The target was the ribosome maturation factor RimM from Petrotogaceae, or possibly one domain of it. The site spanned its N-terminal segment, neighbouring strands and loops, and a short helix.

Target sequence: MNSLSNLLDNKISVAKIVNSHGVHGEVKIVPFTNVKDVITNLEEVLLYNTSTRNFFFSKVLQVKPLNKFFVLNLRGIKDMDEAKKMIGYEVFIDKKDLPSLNSEEYYWYEILDSEVYYEDGEYVGKVEEIIQTGANDVISIKNLEDDKEVLIPMTDHYIIELKKEDKSIIVKKIEWYENGTNQAD

Starting antibody Fv: VH: QVQLVQSGAEVRKPGASVTVSCKTSGYTITRYSMVWVRQAPGQGLEWMGVIDLDDGITYFAQKFKGRVTLTRDTSTSTVFMELSSLRSDDTAIYYCARLITLPRIFRKLDDKEFWGQGTLVTVSS VL: DIVMTQSPLSLPVTPGEAASISCRSSQSRVSEFQPISVDWYLQKPGQSPQLLIYLISKRATGVPHRFSGSGSGTEFTLKISRVEAEDVGVYYCMQTLGDPTFGQGTKVEIK

Here is the predicted structure of the unmutated complex.
Amino acid sequence: MNSLSNLLDNKISVAKIVNSHGVHGEVKIVPFTNVKDVITNLEEVLLYNTSTRNFFFSKVLQVKPLNKFFVLNLRGIKDMDEAKKMIGYEVFIDKKDLPSLNSEEYYWYEILDSEVYYEDGEYVGKVEEIIQTGANDVISIKNLEDDKEVLIPMTDHYIIELKKEDKSIIVKKIEWYENGTNQAD
Amino acid sequence: QVQLVQSGAEVRKPGASVTVSCKTSGYTITRYSMVWVRQAPGQGLEWMGVIDLDDGITYFAQKFKGRVTLTRDTSTSTVFMELSSLRSDDTAIYYCARLITLPRIFRKLDDKEFWGQGTLVTVSS
Amino acid sequence: DIVMTQSPLSLPVTPGEAASISCRSSQSRVSEFQPISVDWYLQKPGQSPQLLIYLISKRATGVPHRFSGSGSGTEFTLKISRVEAEDVGVYYCMQTLGDPTFGQGTKVEIK
Repeated sequence: MNSLSNLLDNKISVAKIVNSHGVHGEVKIVPFTNVKDVITNLEEVLLYNTSTRNFFFSKVLQVKPLNKFFVLNLRGIKDMDEAKKMIGYEVFIDKKDLPSLNSEEYYWYEILDSEVYYEDGEYVGKVEEIIQTGANDVISIKNLEDDKEVLIPMTDHYIIELKKEDKSIIVKKIEWYENGTNQAD
Repeated sequence: QVQLVQSGAEVRKPGASVTVSCKTSGYTITRYSMVWVRQAPGQGLEWMGVIDLDDGITYFAQKFKGRVTLTRDTSTSTVFMELSSLRSDDTAIYYCARLITLPRIFRKLDDKEFWGQGTLVTVSS
Repeated sequence: DIVMTQSPLSLPVTPGEAASISCRSSQSRVSEFQPISVDWYLQKPGQSPQLLIYLISKRATGVPHRFSGSGSGTEFTLKISRVEAEDVGVYYCMQTLGDPTFGQGTKVEIK
């Protein structure tokens, strides 16, 4: 079996390298999640640039926070010139290495493609997208039969039940003041 | 439906510059990268460079560094490729393409690549 | 730059036959940390290129299962298990270590 043929199977990107740090090969990353343990527990990683399709097998030797970033010391990246070549790479790990979350927290892969229903059982559609807004994430739900899009904030008020095992979500209807329509786009 | 529509054919003299535009529709452009590839007449494909439309990070093949510029205008959903100091061997069809994306915490896999129709640039004295 | 050499450069086939295209890299940056990878493209007559295979063996969305990719080190292969008339065109491999580079192409045509 060719080991590279499965390189990205069950892998998920948790951060992007956006700059070098210092002169000894460290890199600055922007995490894609607020769950700090995802970053602080990094060990074996795949560094992959989806724009050039280049990749680099590495290991995180040290993690330290720096304001809104983290700084990684990566095996095989020795100086500032090598670190600069890593700008644009993303940090991939196996999904099985993601920390367990409590019942009120989720990873996107637990939510994407979930079937969504209102409390009364009316079908809304499938989760197509998660939109990060800075405050609360918003799920975009599309119903292929009528091509309508519904946006639901991921808050305790609107998310009534998340059945991760069933890939289903029960949500509260949003009452729009002027006719109750959602805003696509 | 995803569409990439490129600007029309261009004729230039050696030493000039040319800009090819790639106007996109049917998707949110900031979630994807766009690559530029060219093909000289009767020849194979040549990778030129790429821009990540989320953060503007670029990478250029060494052959084109210093001559190629990639920019974006997200308000018009358009990407621009400028090639300067043109030579006769820059005569080619220039393509833009929207690359695939891989899963992130908040982004699912999208492994369908879309290509523009190509733009012929002719450089002749 | 890494040169990718395709073989054969011309491949006439009878419909229903299997076809195999190989691609060899000029340099091996063979290390356990940064090996070469290959994507495969098809350019049908008069059309833009289309991605068939990325990361050696993964089929892009909409690509028929008759297309498969394999390889490691400096040797990579695209196989078409049963060639159909719509498969005619020029096939390119592209390596993705450093500056991506294409092979010279393999023209597949019905004989």

H: and L: mark the binder's heavy and light chains, each numbered sequentially; unprefixed residues belong to the target. The parent was the best design preceding each step. All structures and outcomes came from computation, and none was measured.

## Step 1

In variant H:Glu113Trp + L:Asp39Tyr, predicted affinity fell sharply relative to the parent. These acids, in CDR-H3 and CDR-L1, had both formed salt bridges with Arg53. The variant could not be placed reliably, perhaps because bulky, neutral rings left that arginine without a countercharge.

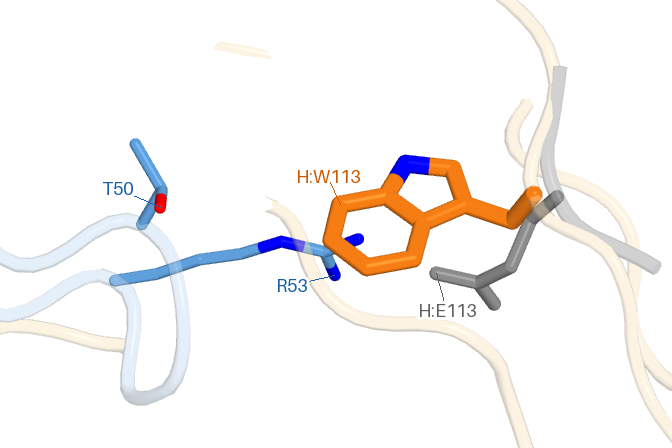
H:Glu113Trp overlaid on the parent's pose near Thr50 and Arg53, with the old side chain gray, the new one orange and target residues blue. Each close-up shows one of several predicted models, with close polar atoms joined by dashes; the text counts only contacts that most of the models share.

## Step 2

H:Ile105Gly + H:Lys108Glu appeared to impair modelled binding severely. In CDR-H3, the isoleucine had rested against Ile12, Thr33 and Trp108, while the lysine paired with Asp113. No dependable pose emerged. Removing a side chain, loosening the backbone and placing acid beside acid could all have contributed.

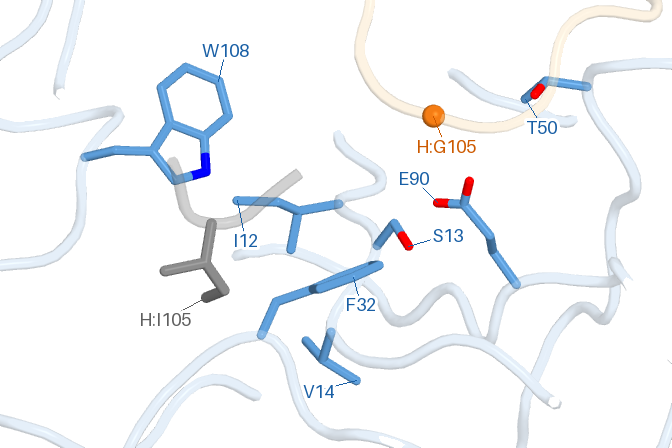
H:Ile105Gly overlaid on the parent's pose near Ile12, Ser13 and Trp108.

## Step 3

Benchmarked against the parent, H:Leu102Glu + H:Ile105Ser ranked lower for predicted binding. H:Glu102 lost Tyr48 and brought charge into the largely hydrophobic patch around Leu8 and Phe92. H:Ser105 gave up Thr33 and Trp108, and its new hydrogen bonds to the Phe32 and Tyr109 backbones apparently did not offset the combined losses.

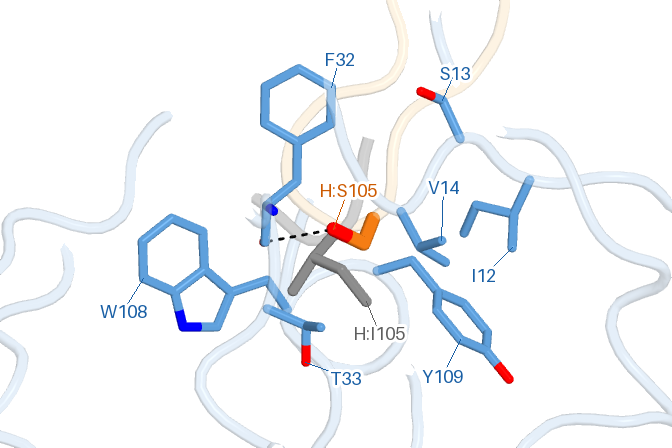
H:Ile105Ser near Ile12, Phe32 and Tyr109.

## Step 4

H:Leu53Glu + H:Ile105Leu + L:Pro35Gln performed better than the parent in the prediction and was carried forward. H:Leu105 exchanged Trp108 for Val14, Phe32, Leu98 and Tyr109, suggesting a fuller hydrophobic fit. In CDR-H2, previously unengaged position 53 hydrogen-bonded to Thr50 despite nearing the like-charged Glu90, and H:Asp54 replaced H:Asp55 in pairing with Lys16. L:Gln35 kept proline's contacts. No substitution could be credited alone.

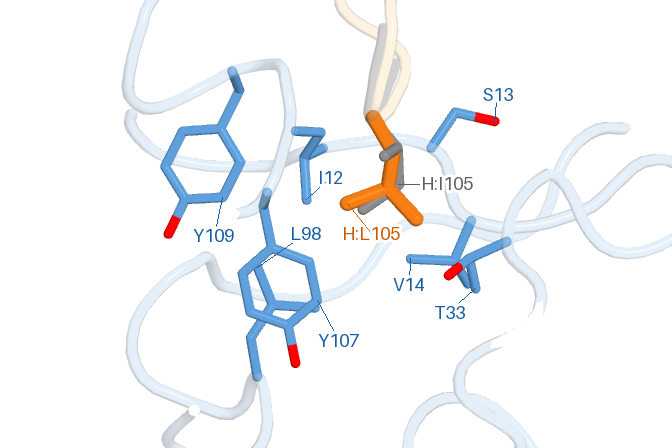
H:Ile105Leu near Val14, Leu98 and Tyr109.

## Step 5

With H:Asp54Thr + H:Tyr59Arg + H:Pro103Arg, the modelled complex seemed more loosely bound. H:Thr54 lost the Lys16 salt bridge, although H:Glu53 gained one. H:Arg59 gave up tyrosine's hydrogen bonds to Asn49 and the Ile87 backbone. Both new arginines approached target lysines, H:Arg59 at Lys85 and H:Arg103 at Lys95, possibly adding repulsion.

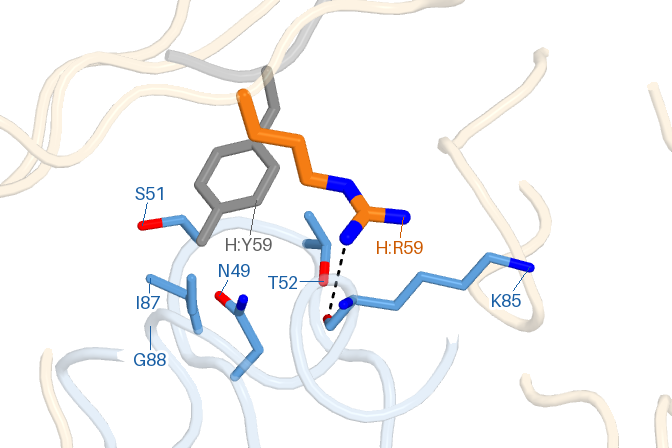
H:Tyr59Arg near Asn49, Lys85 and Ile87.

## Step 6

The H:Ile57Gln + H:Phe106Asn variant was predicted to bind better and became the parent. Position 57 only grazed Ile87 before and after. H:Asn106 kept phenylalanine's contact with Phe32 but lost Trp108, while L:Leu55 reached Tyr48. These contacts did not readily explain the gain.

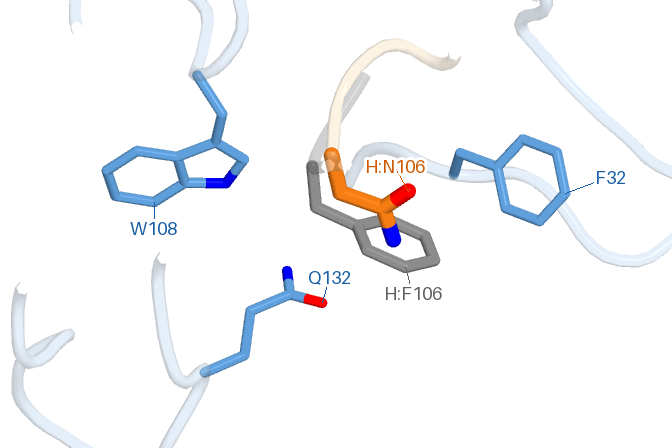
H:Phe106Asn near Phe32, Trp108 and Gln132.

## Step 7

In variant L:Asp39Trp + L:Pro100Thr, predicted affinity roughly matched the parent, which was retained. Tryptophan lay against Arg53 in place of the salt bridge, and H:Leu99 and L:Met94 also contacted that arginine. This packing may have compensated, particularly with H:Glu113 still present. In CDR-L3, position 100 remained marginal to Thr52.

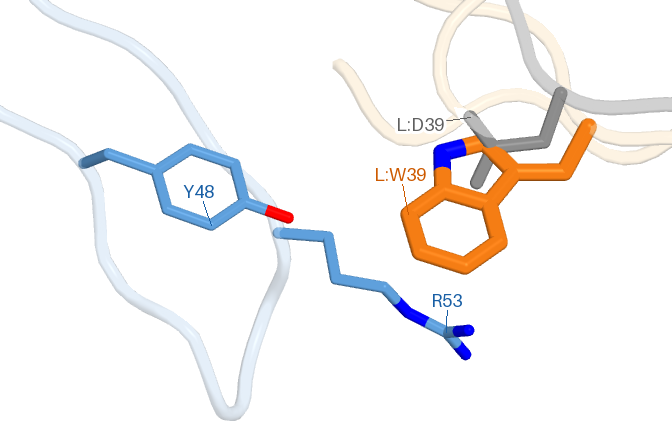
L:Asp39Trp near Tyr48 and Arg53.

## Step 8

H:Leu102Tyr + H:Arg104Tyr appeared to weaken modelled binding greatly. H:Tyr102 kept leucine's contacts, added Leu8 and hydrogen-bonded to Tyr48. H:Tyr104 stayed against Ser13 and Phe32 but replaced the Glu90 salt bridge with a hydrogen bond, and H:Arg107 also lost Glu90. Poorer charge pairing was a plausible cause, although the added bulk could have mattered.

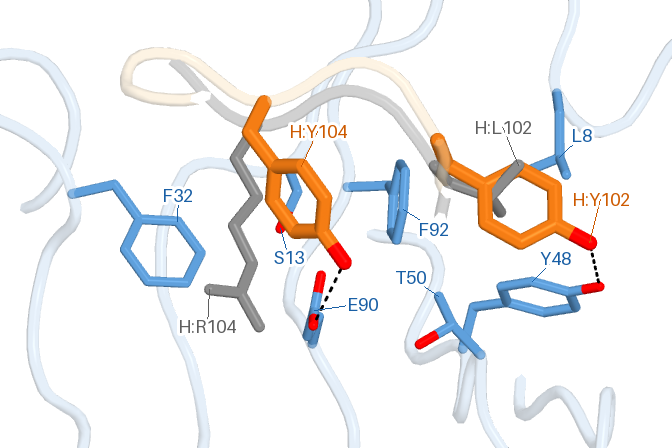
H:Arg104Tyr and H:Leu102Tyr near Tyr48, Glu90 and Phe92.

## Step 9

Benchmarked against the parent, H:Leu102Pro + H:Leu109Pro + L:Leu97Gly ranked about equally for predicted binding and was not adopted. Compact, nonpolar H:Pro102 preserved contact with Tyr48, Thr50 and Phe92 and added Leu8. Heavy-chain position 109 had no persistent contact, and light-chain position 97 only skimmed Asn54. The H:Arg107–Glu90 bridge disappeared again, suggesting it was dispensable.

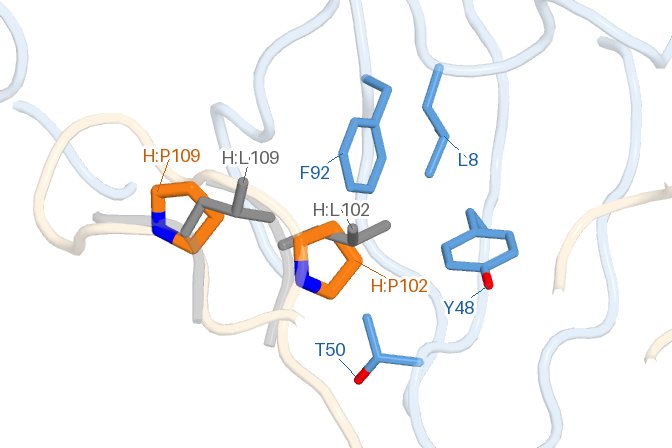
H:Leu102Pro and H:Leu109Pro, shown with Leu8, Tyr48 and Phe92.

## Step 10

H:Leu99Val + L:Leu55Pro performed on par with the parent in the prediction and was set aside. The shorter H:Val99 largely withdrew from Ser51. In CDR-L2, L:Pro55 kept Leu8 and traded Tyr48 for Leu7, while L:Tyr54 joined the contact with Leu8. Both positions seemed to tolerate smaller nonpolar residues.

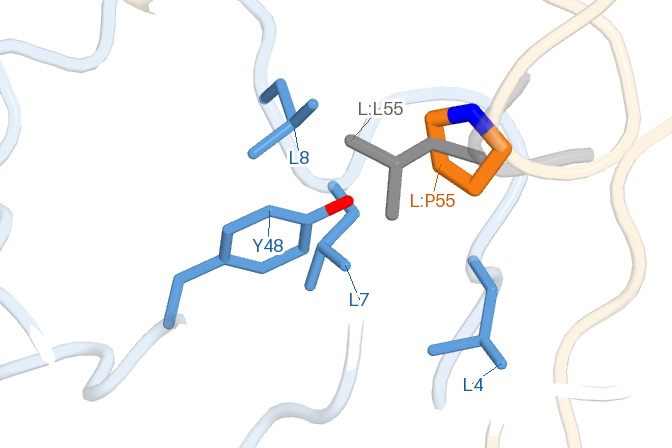
L:Leu55Pro near Leu7, Leu8 and Tyr48.

## Step 11

With H:Leu105Asn + H:Leu109Pro, the modelled complex seemed more tightly bound, and both substitutions were kept. H:Asn105 shed most of leucine's packing but retained Ile12 and the backbone pairing with Ser13 and Tyr109, adding hydrogen bonds to the Phe32 and Tyr109 backbones. H:Asn106 now bonded to the Ile130 backbone, and H:Arg31 paired with Glu149. The amides apparently suited these exposed main-chain groups, though H:Pro109, still without steady contact, may have helped shape the loop.

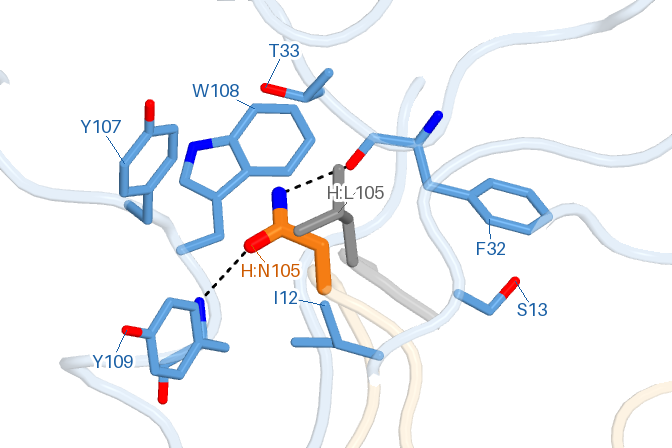
H:Leu105Asn near Ser13, Phe32 and Tyr109.

## Step 12

The H:Ser33Asn + L:Asp39Arg + L:Leu55Phe variant was predicted to bind far worse. The original residues had hydrogen-bonded to Ser51, paired with Arg53 and rested on Leu7 and Leu8, respectively. The variant's placement was uncertain. Repulsion between L:Arg39 and Arg53 was plausible, as was crowding by the larger side chains.

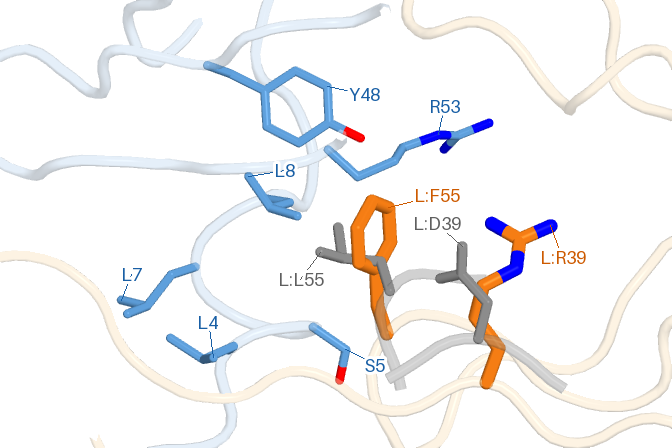
L:Leu55Phe and L:Asp39Arg near Leu7, Leu8 and Arg53.

## Step 13

In variant H:Asn106Ile + H:Lys108Arg + L:Thr96Gln, predicted affinity dropped steeply. H:Ile106 retained its packing and backbone pairing but lost the side-chain hydrogen bonds to Gln132 and the Ile130 backbone. H:Arg108 kept the Asp113 salt bridge but lost backbone pairing with Glu128. L:Gln96 lost threonine's hydrogen bonds with Arg53 and Asn54. Preserved packing apparently could not replace these polar contacts.

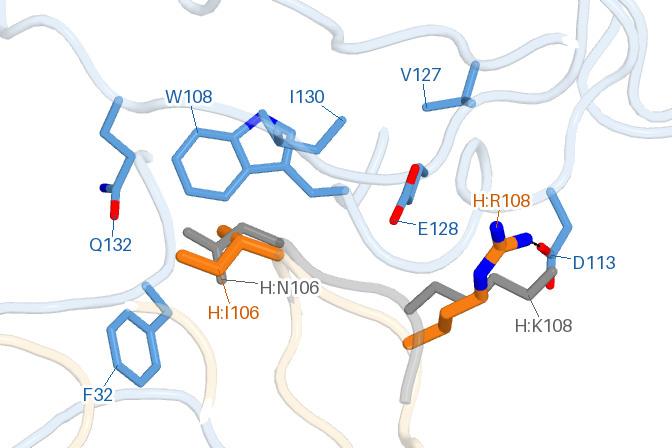
H:Asn106Ile and H:Lys108Arg near Asp113, Ile130 and Gln132.

## Step 14

H:Asp54Glu + H:Arg107Ser appeared to impair modelled binding. The longer H:Glu54 left Lys16, which H:Glu53 took up. H:Ser107 still touched Glu129 but removed a positive charge from an acidic surface, and the H:Arg31–Glu149 bridge was lost. Either substitution could have been responsible.

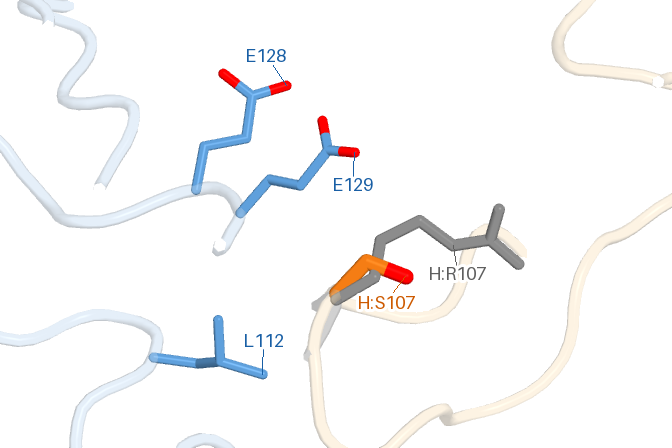
H:Arg107Ser near Leu112, Glu128 and Glu129.

## Final design and target preferences

The step 11 design was best overall, with a confidently modelled interface and predicted binding far above the start. It carried H:Leu53Glu + H:Ile57Gln + H:Ile105Asn + H:Phe106Asn + H:Leu109Pro + L:Pro35Gln.

Final sequence: VH: QVQLVQSGAEVRKPGASVTVSCKTSGYTITRYSMVWVRQAPGQGLEWMGVIDEDDGQTYFAQKFKGRVTLTRDTSTSTVFMELSSLRSDDTAIYYCARLITLPRNNRKPDDKEFWGQGTLVTVSS VL: DIVMTQSPLSLPVTPGEAASISCRSSQSRVSEFQQISVDWYLQKPGQSPQLLIYLISKRATGVPHRFSGSGSGTEFTLKISRVEAEDVGVYYCMQTLGDPTFGQGTKVEIK

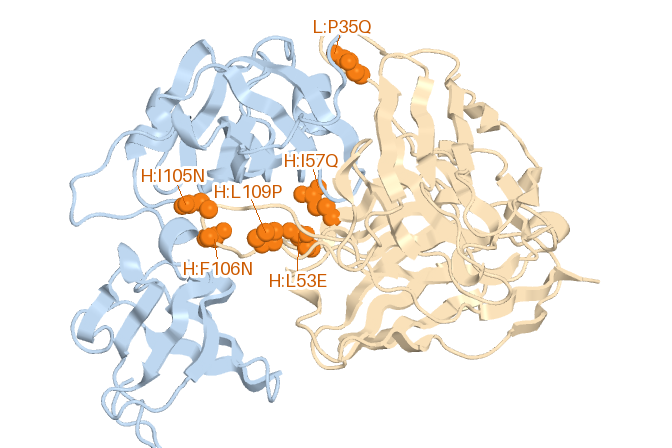
The final complex, with the target pale blue, the binder pale orange and side chains differing from the start as orange spheres.

Although substitutions were never tested singly, the predictions favored a CDR-H3 that hydrogen-bonded to the target's main chain, with asparagines at H:105 and H:106. They favored leucine or proline at H:102 against Tyr48 and Phe92, and at L:55 against Leu8. Preferred charge pairs were H:Arg104 with Glu90, H:Lys108 with Asp113, H:Asp54 with Lys16, and H:Glu113 and L:Asp39 with Arg53, although tryptophan was tolerated at L:39. H:Ser33, H:Tyr59 and L:Thr96 supplied hydrogen bonds from Ser51 to Asn54 and at Ile87. Combinations to avoid were those that removed both acids from Arg53, faced Arg53 or Asp113 with like charge, put glutamate or tyrosine at H:102, or stripped the hydrogen bonds around Ile130 and Asn54.